A tryptophan lodged between the two active-site cysteines is the landmark of this site on glutaredoxin 1 from Alphaproteobacteria. The binder is an antibody Fv, with residues numbered sequentially along each chain. Every structure and every verdict on binding here comes from computation, with no experiment behind it.

Target: MYDIYTRPNCVWCVRAKDLLSRKGIKFNDLDITNDDLRNDLKSKAPGIKTIPQIFMNGKRIGDYNDLVEHLKITNKI

Starting antibody: VH: EVQLQQSGPELEKPGASVKISCKASGYTITDYAMNWVKQSNGKSLEWIGNIYPSIGYKSYNQKFKGRATLTVDKSSSTAYMQLKSLTSEDSAVYYCARLPYTPSQPDYWGQGTTLTVSS VL: DIQMTQSPASLSASVGETVTITCRASKNIGNHLAWYQQKQGKSPQLLVYNAKNLAEGVPSRFSGSGSGTQFSLKINSLQPEDFGSYYCQHEYESPPTFGGGTKLEIK

Modelled complex:
Amino acid sequence: MYDIYTRPNCVWCVRAKDLLSRKGIKFNDLDITNDDLRNDLKSKAPGIKTIPQIFMNGKRIGDYNDLVEHLKITNKI
Amino acid sequence: EVQLQQSGPELEKPGASVKISCKASGYTITDYAMNWVKQSNGKSLEWIGNIYPSIGYKSYNQKFKGRATLTVDKSSSTAYMQLKSLTSEDSAVYYCARLPYTPSQPDYWGQGTTLTVSS
Amino acid sequence: DIQMTQSPASLSASVGETVTITCRASKNIGNHLAWYQQKQGKSPQLLVYNAKNLAEGVPSRFSGSGSGTQFSLKINSLQPEDFGSYYCQHEYESPPTFGGGTKLEIK
Repeated sequence: MYDIYTRPNCVWCVRAKDLLSRKGIKFNDLDITNDDLRNDLKSKAPGIKTIPQIFMNGKRIGDYNDLVEHLKITNKI
Repeated sequence: EVQLQQSGPELEKPGASVKISCKASGYTITDYAMNWVKQSNGKSLEWIGNIYPSIGYKSYNQKFKGRATLTVDKSSSTAYMQLKSLTSEDSAVYYCARLPYTPSQPDYWGQGTTLTVSS
Repeated sequence: DIQMTQSPASLSASVGETVTITCRASKNIGNHLAWYQQKQGKSPQLLVYNAKNLAEGVPSRFSGSGSGTQFSLKINSLQPEDFGSYYCQHEYESPPTFGGGTKLEIK
């Protein structure tokens, strides 16, 4: 299961969701304007200041470019 | 070969509406986002918005929100940009541009559609 | 909105010269900057994405550099086909805004 930590007005968040959707990959959109989700992200990725942040089954993949590389390596794109 | 063919020049009066088409060939139009860009006086570039057909998402520059409407018609492989309540400041060339997932920048552009708004 | 300040506004140079165009963002945009070339009467075309990566088919005499708020496009050994206008654009957040452009004229 893919989890995307997002914020409003985020170009790369939209692009990450679009990429997963086009490949039929389900995901959760975790909007960090919710304080619980923002604190959850801080716990999972301490020191990371950028959005989006993508996880698969709790393991951090990284940002949009990391997602593209991950999907290429796993033959999903 | 990928092509984006835009509709021809438009001449309108202030207060009217216009709908510019961008017909896609060489790929499935719903597989890519579509970007729309305005160029004023052959120089100034402004992003109008984009549409992501796969997720049903549209995003607009606030300067055009409420006046611009982006749609995609899969059956005709055509993207549309409608602009209402025209003023002379809307006189410009309008481009559609396809947005791949990598690089996440426009890779193919339409030829442009000239809009002239005059009383 | 993030302001993109591009300089110079115009530039004349001879074939074979090296030119540099700069772009400054009003906010740290990381590496989310693109460069476009627009020849007279044509649509813009991507040259550089993510600040430093050349788009497919772009000659190696073009190079992008910078991060954060300061960015440059360098054209080595200028060719006649390089004349036209050049634009930077950020895509850090909505709306993605453009610089004012640089018109490059070949002597």

In the starting model, the target's tryptophan, W12, meets light H32, light E91 and heavy S104. The heavy chain's second and third binding loops, CDR-H2 and CDR-H3, cover the target helix running on through R15 to R22, and CDR-H3 also reaches target Y64 and V68. Each round mutates the incumbent, the best design so far, and is judged against it.

Is the variant with heavy Y32→A and light E91→K predicted to bind more tightly or more loosely than the starting design? Far more loosely. Heavy Y32 only grazes target R22, but light E91 forms a salt bridge with target R15 and hydrogen-bonds to target W12 through its backbone. The variant cannot be placed reliably. Lysine would set a positive charge against the arginine, a likely cause, though the alanine may contribute.

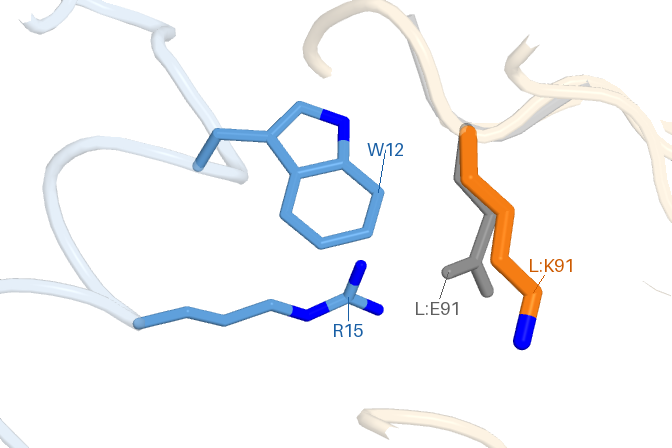
Light E91→K beside target W12 and R15, with the old side chain gray, the new one orange and target residues blue. In every panel, a dashed line is a polar contact in that particular model; the text counts only contacts that most of the models share.

What is the call on heavy Y101→L with heavy S104→F: keep, cut or indifferent? Cut; predicted binding worsens. In CDR-H3, Y101 lies against target L19, R22 and I77, while S104 nestles by target W12 and R15 and hydrogen-bonds to target Y64. No dependable pose emerges. Phenylalanine may be too bulky for the serine's place, and both mutations remove a hydroxyl.

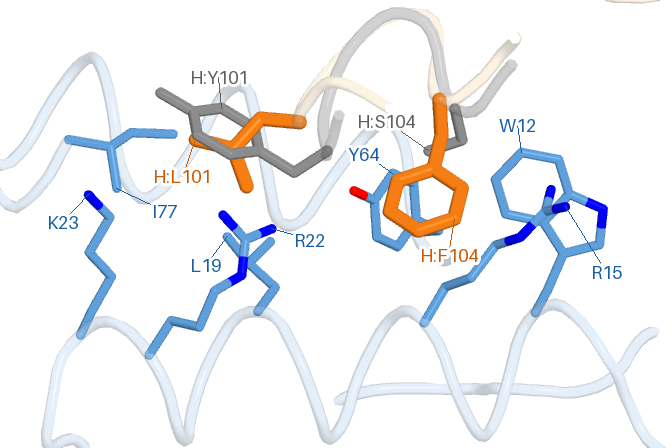
Heavy Y101→L and S104→F among target W12, R15, L19, R22 and Y64.

Are heavy Y52→L and light N50→S favourable or unfavourable for binding? Unfavourable, by prediction. Heavy Y52 in CDR-H2 spans target V14, R15 and D18, whereas light N50 just skims target W12 and N65. The variant's placement is uncertain, but leucine plausibly covers the helix less well than a broad ring.

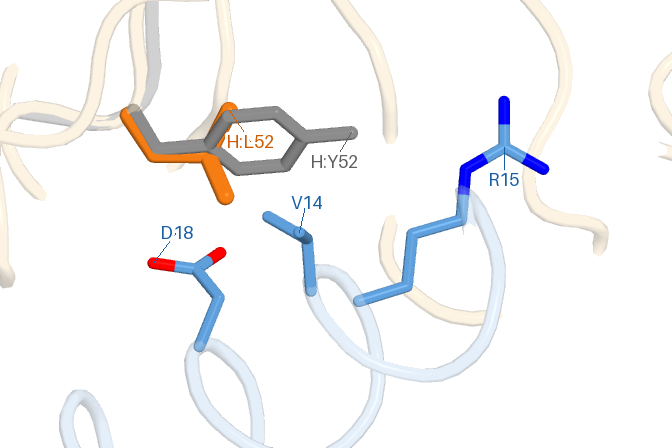
Heavy Y52→L with target V14, R15 and D18.

Do heavy S54→R and heavy Y57→F make a better, worse or equivalent binder? About equivalent in the prediction, so the incumbent stays. Arginine gives up serine's hydrogen bond to target S21 and rests against target S21 and R22, which heavy D31 now also leans on. Phenylalanine covers target V14 as tyrosine does, suggesting that the ring matters more than its hydroxyl.

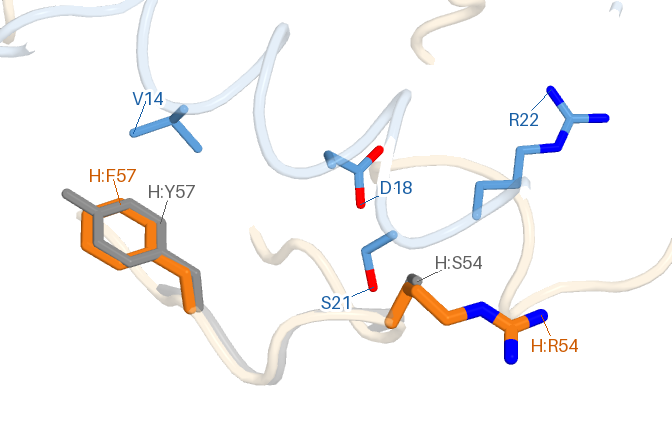
Heavy S54→R and Y57→F along target V14, D18, S21 and R22.

With heavy I55→P and heavy Y101→F, is the modelled grip tighter or looser? Much looser. In the incumbent, I55 sits against target D18 and Y101 against target L19, R22 and I77; the variant finds no trustworthy pose. Phenylalanine removes only a hydroxyl, while proline restricts the backbone and could distort CDR-H2, making it the likelier culprit.

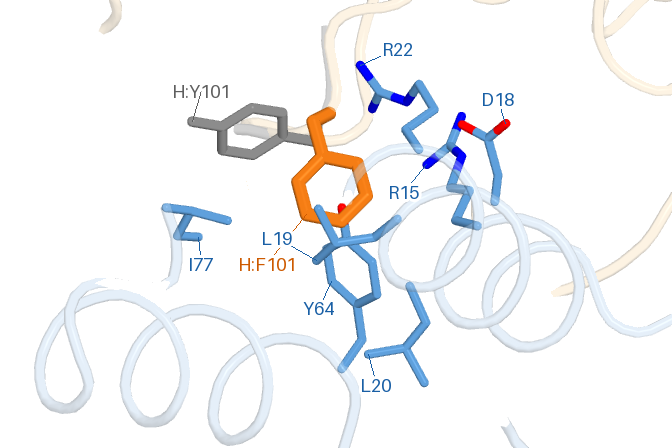
Heavy Y101→F, laid onto the earlier design's pose, near target L19, R22, Y64 and I77.

Keep or cut heavy Y101→T with heavy Q105→E? Keep; predicted binding improves, and both mutations enter the incumbent. Threonine retains the contact with target L19 and the backbone hydrogen bond to target Y64. It lets go of target I77 and now hydrogen-bonds to target R22, so a small polar group seems to suit this spot. E105 brushes target W12, where glutamine has no lasting contact, and heavy S104 loses its backbone bond to target R15. Either mutation could supply the gain.

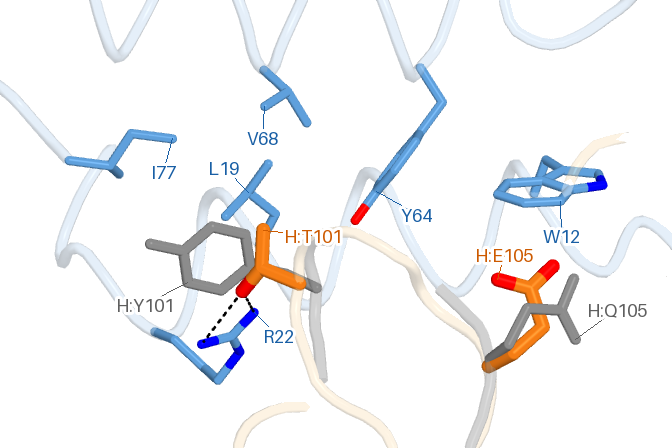
Heavy Y101→T and Q105→E with target W12, L19, R22 and Y64.

Do heavy S54→R and light E91→D favour binding or work against it? They are predicted to work strongly against it. Heavy S54 in this incumbent hydrogen-bonds to target S21 and the backbone of target R22, and light E91 still pairs with target R15. The variant has no reliable pose. Aspartate keeps the charge but may be too short for the salt bridge, and the arginine may cost something too.

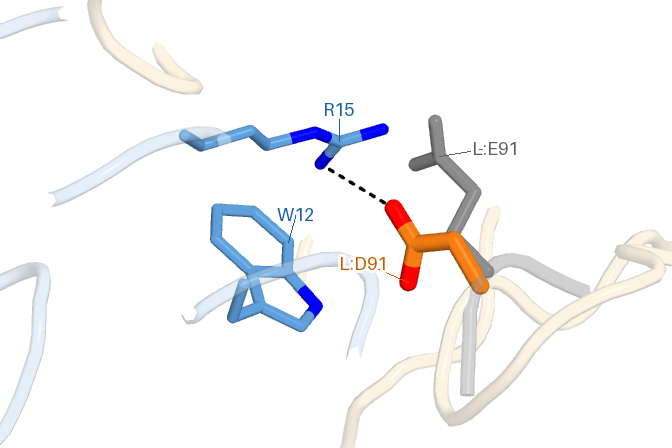
Light E91→D beside target W12 and R15.

How does heavy S54→R with heavy T102→L rate: better, worse or equivalent? A far worse binder, as modelled. Arginine lies against target S21 and R22 without serine's hydrogen bonds. Leucine presses on target Y64 and V68, where threonine only skims V68, so added contact is no guarantee of improvement. Since R54 appears earlier in a neutral pair, the leucine or the altered CDR-H3 background may matter.

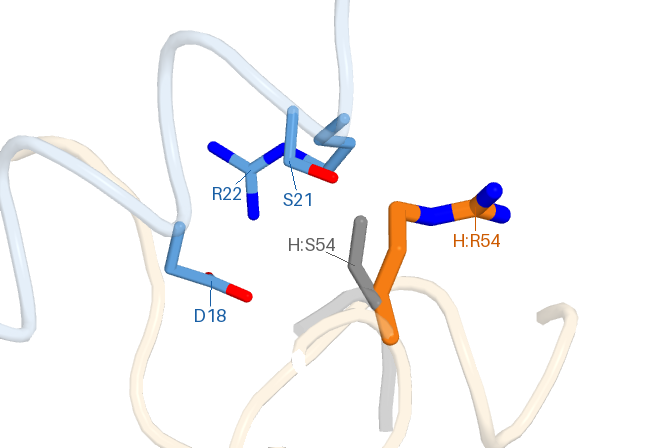
Heavy S54→R near target D18, S21 and R22.

Should heavy Y52→K with heavy S104→E tighten or loosen binding? The prediction is far looser. Y52 loses the ring that covers target V14, R15 and D18, and S104 the hydroxyl that bonds to target Y64. The variant cannot be positioned with confidence. Lysine may clash in charge with target R15, and glutamate may fit poorly in a place that suits serine.

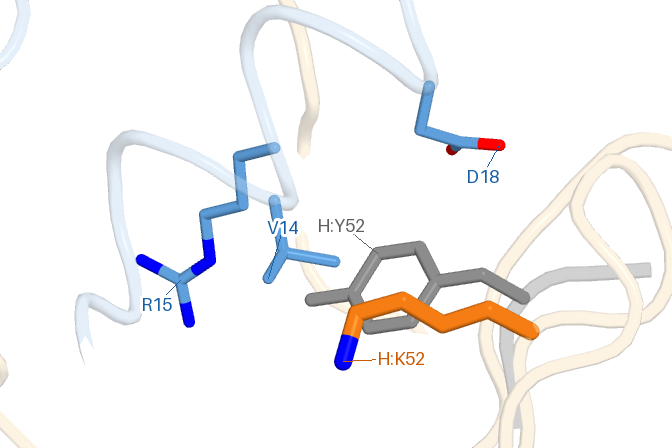
Heavy Y52→K facing target V14, R15 and D18.

Is heavy S54→Y with light N50→Q one to keep or to cut? Keep; predicted binding improves greatly, and both are carried forward. Tyrosine trades serine's hydrogen bonds for packing against target S21 and R22. Glutamine, a carbon longer than asparagine, turns a glancing approach into packing on target W12 and a hydrogen bond to target N65. CDR-H3's contacts change too: heavy P100 gains a backbone bond to target R15, and heavy P103 settles against target W12 and Y64 as heavy S104 lets go. Ring surface and extra reach may both help.

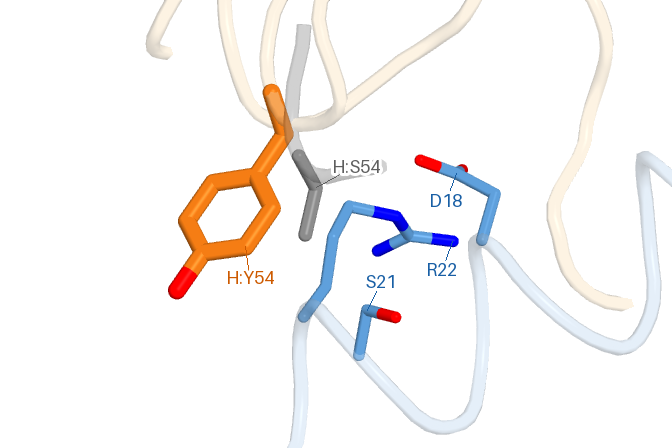
Heavy S54→Y with target D18, S21 and R22.

Are heavy I55→A and heavy T102→Y favourable or unfavourable? Strongly unfavourable in the model. Alanine hardly reaches target D18, on which isoleucine rests, and tyrosine meets only target V68, as threonine does. Heavy Y57 picks up target K17 and D18 and heavy S104 returns to target W12, but the contacts of heavy P100 and P103 vanish. Lost bulk in one loop and added bulk in the other could each unsettle the fit.

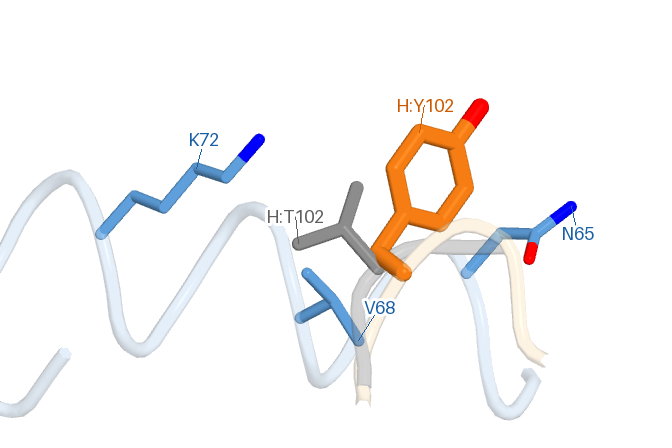
Heavy T102→Y near target N65, V68 and K72.

Is the variant with light Y49→N and light Y92→K better, worse or equivalent? Far worse, by prediction. Framework position 49 loses its faint touch on target N65. In CDR-L3, Y92 lies against target R7 and bonds to it through the backbone; lysine, perhaps repelled by the arginine, only grazes target W12. Heavy T101 and S104 gain contacts, but heavy P103 disengages and light H32 loses its hydrogen bond to target W12.

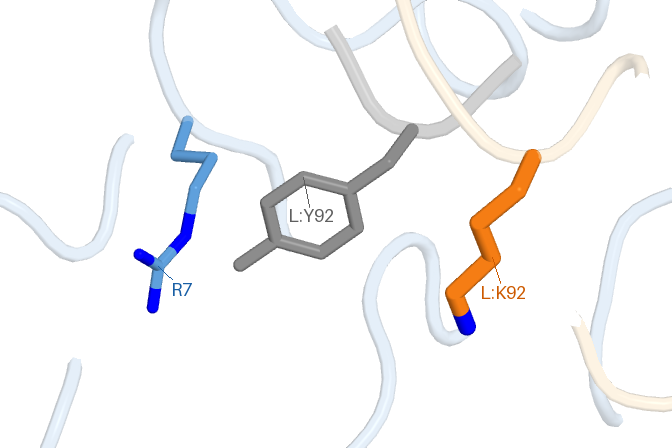
Light Y92→K beside target R7.

Do light Y49→H and light S94→G give a tighter or a looser binder? A much looser one is predicted. Histidine makes no lasting contact, and glycine loses the backbone hydrogen bonds that S94 makes with target N9. Glycine could in principle form them, so its flexibility may be the problem. Heavy P100 and P103 again lose their hold on the target.

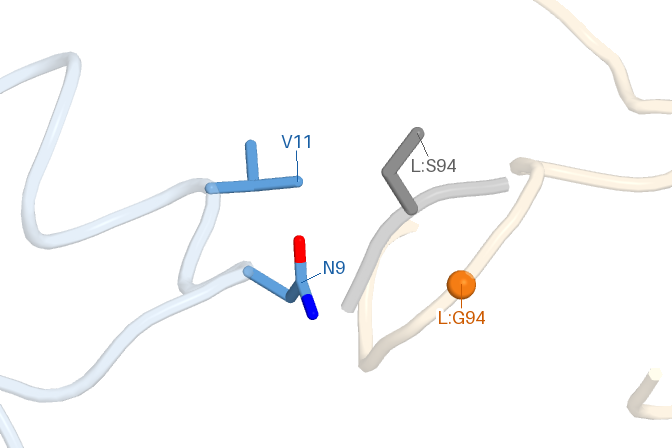
Light S94→G next to target N9 and V11.

Keep, cut or indifferent for heavy I55→R with heavy T102→I? Cut; predicted binding worsens sharply. Arginine might be expected to pair with target D18, yet it leaves that residue for target S21. Isoleucine stays on target V68. The whole pose shifts, separating heavy Y52 and P100 from target R15 and heavy P103 from target W12. A nearby opposite charge does not ensure a salt bridge.

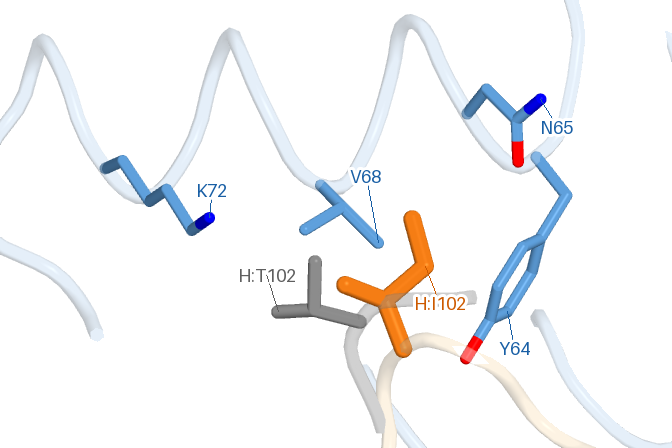
Heavy T102→I among target Y64, N65, V68 and K72.

Is heavy Y54→N with light Q50→N favourable or unfavourable? Markedly unfavourable, as computed. Heavy N54 hydrogen-bonds to target S21 and still meets target R22, but without a ring. Light N50, the original residue, falls back to skimming target W12 and N65. This supports the value of Y54 and Q50 as a pair without separating their shares.

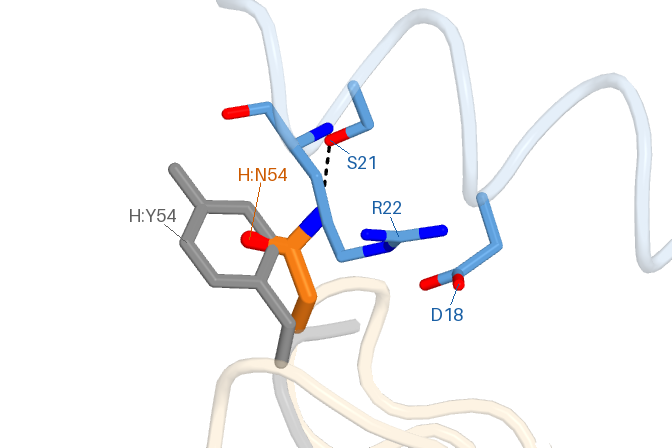
Heavy Y54→N with target D18, S21 and R22.

Do heavy T101→H and heavy T102→Y make a better, worse or equivalent binder? Far worse in the prediction. Histidine reproduces threonine's contacts with target L19, R22 and Y64, and tyrosine stays on target V68, so the local contacts do not explain the drop. The larger side chains may displace the loop, since heavy S104 returns to target W12 and R15 while heavy P100 and P103 let go.

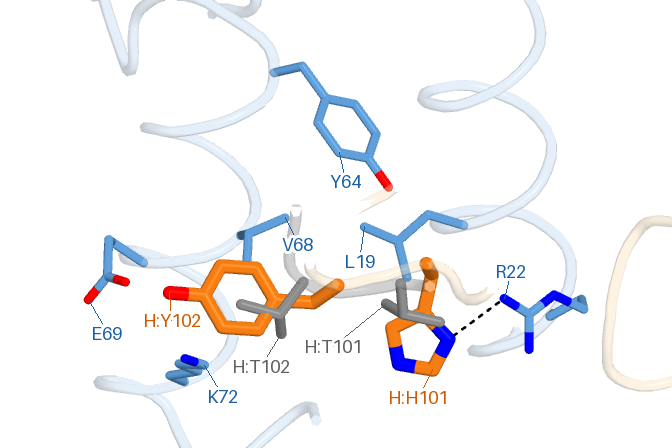
Heavy T101→H and T102→Y near target L19, R22, Y64 and V68.

Which design comes out best overall? The one carrying heavy S54→Y, Y101→T and Q105→E with light N50→Q. It is predicted to bind far better than the start, and its interface is modelled with confidence.

Its sequence: VH: EVQLQQSGPELEKPGASVKISCKASGYTITDYAMNWVKQSNGKSLEWIGNIYPYIGYKSYNQKFKGRATLTVDKSSSTAYMQLKSLTSEDSAVYYCARLPTTPSEPDYWGQGTTLTVSS VL: DIQMTQSPASLSASVGETVTITCRASKNIGNHLAWYQQKQGKSPQLLVYQAKNLAEGVPSRFSGSGSGTQFSLKINSLQPEDFGSYYCQHEYESPPTFGGGTKLEIK

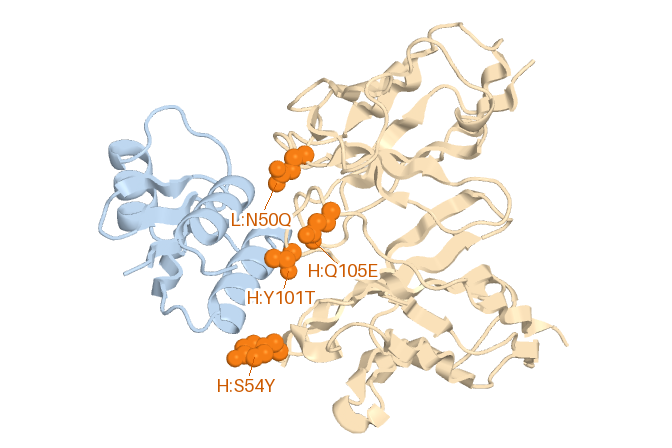
The whole final complex, target pale blue and binder pale orange, with side chains that differ from the start as orange spheres.

What, then, does this target want from a binder? The predictions favour surrounding target W12 with light H32, the long amide of light Q50, and heavy P103. Target R15 is best met by a full-length glutamate at light 91 and the backbone of heavy P100. Along the same helix, they favour rings at heavy 52, 54 and 57 and isoleucine at heavy 55. Small threonines suit heavy 101 and 102, facing target R22 and V68, while light Y92 and S94 hold target R7 and N9.

Because mutations come in pairs, each preference is an inference. The predictions argue against lysine facing target R7 or R15, a shortened acid at light 91, larger residues at heavy 102 or 104, and proline at heavy 55 or glycine at light 94. They also caution against any change that pulls heavy P103 off target W12.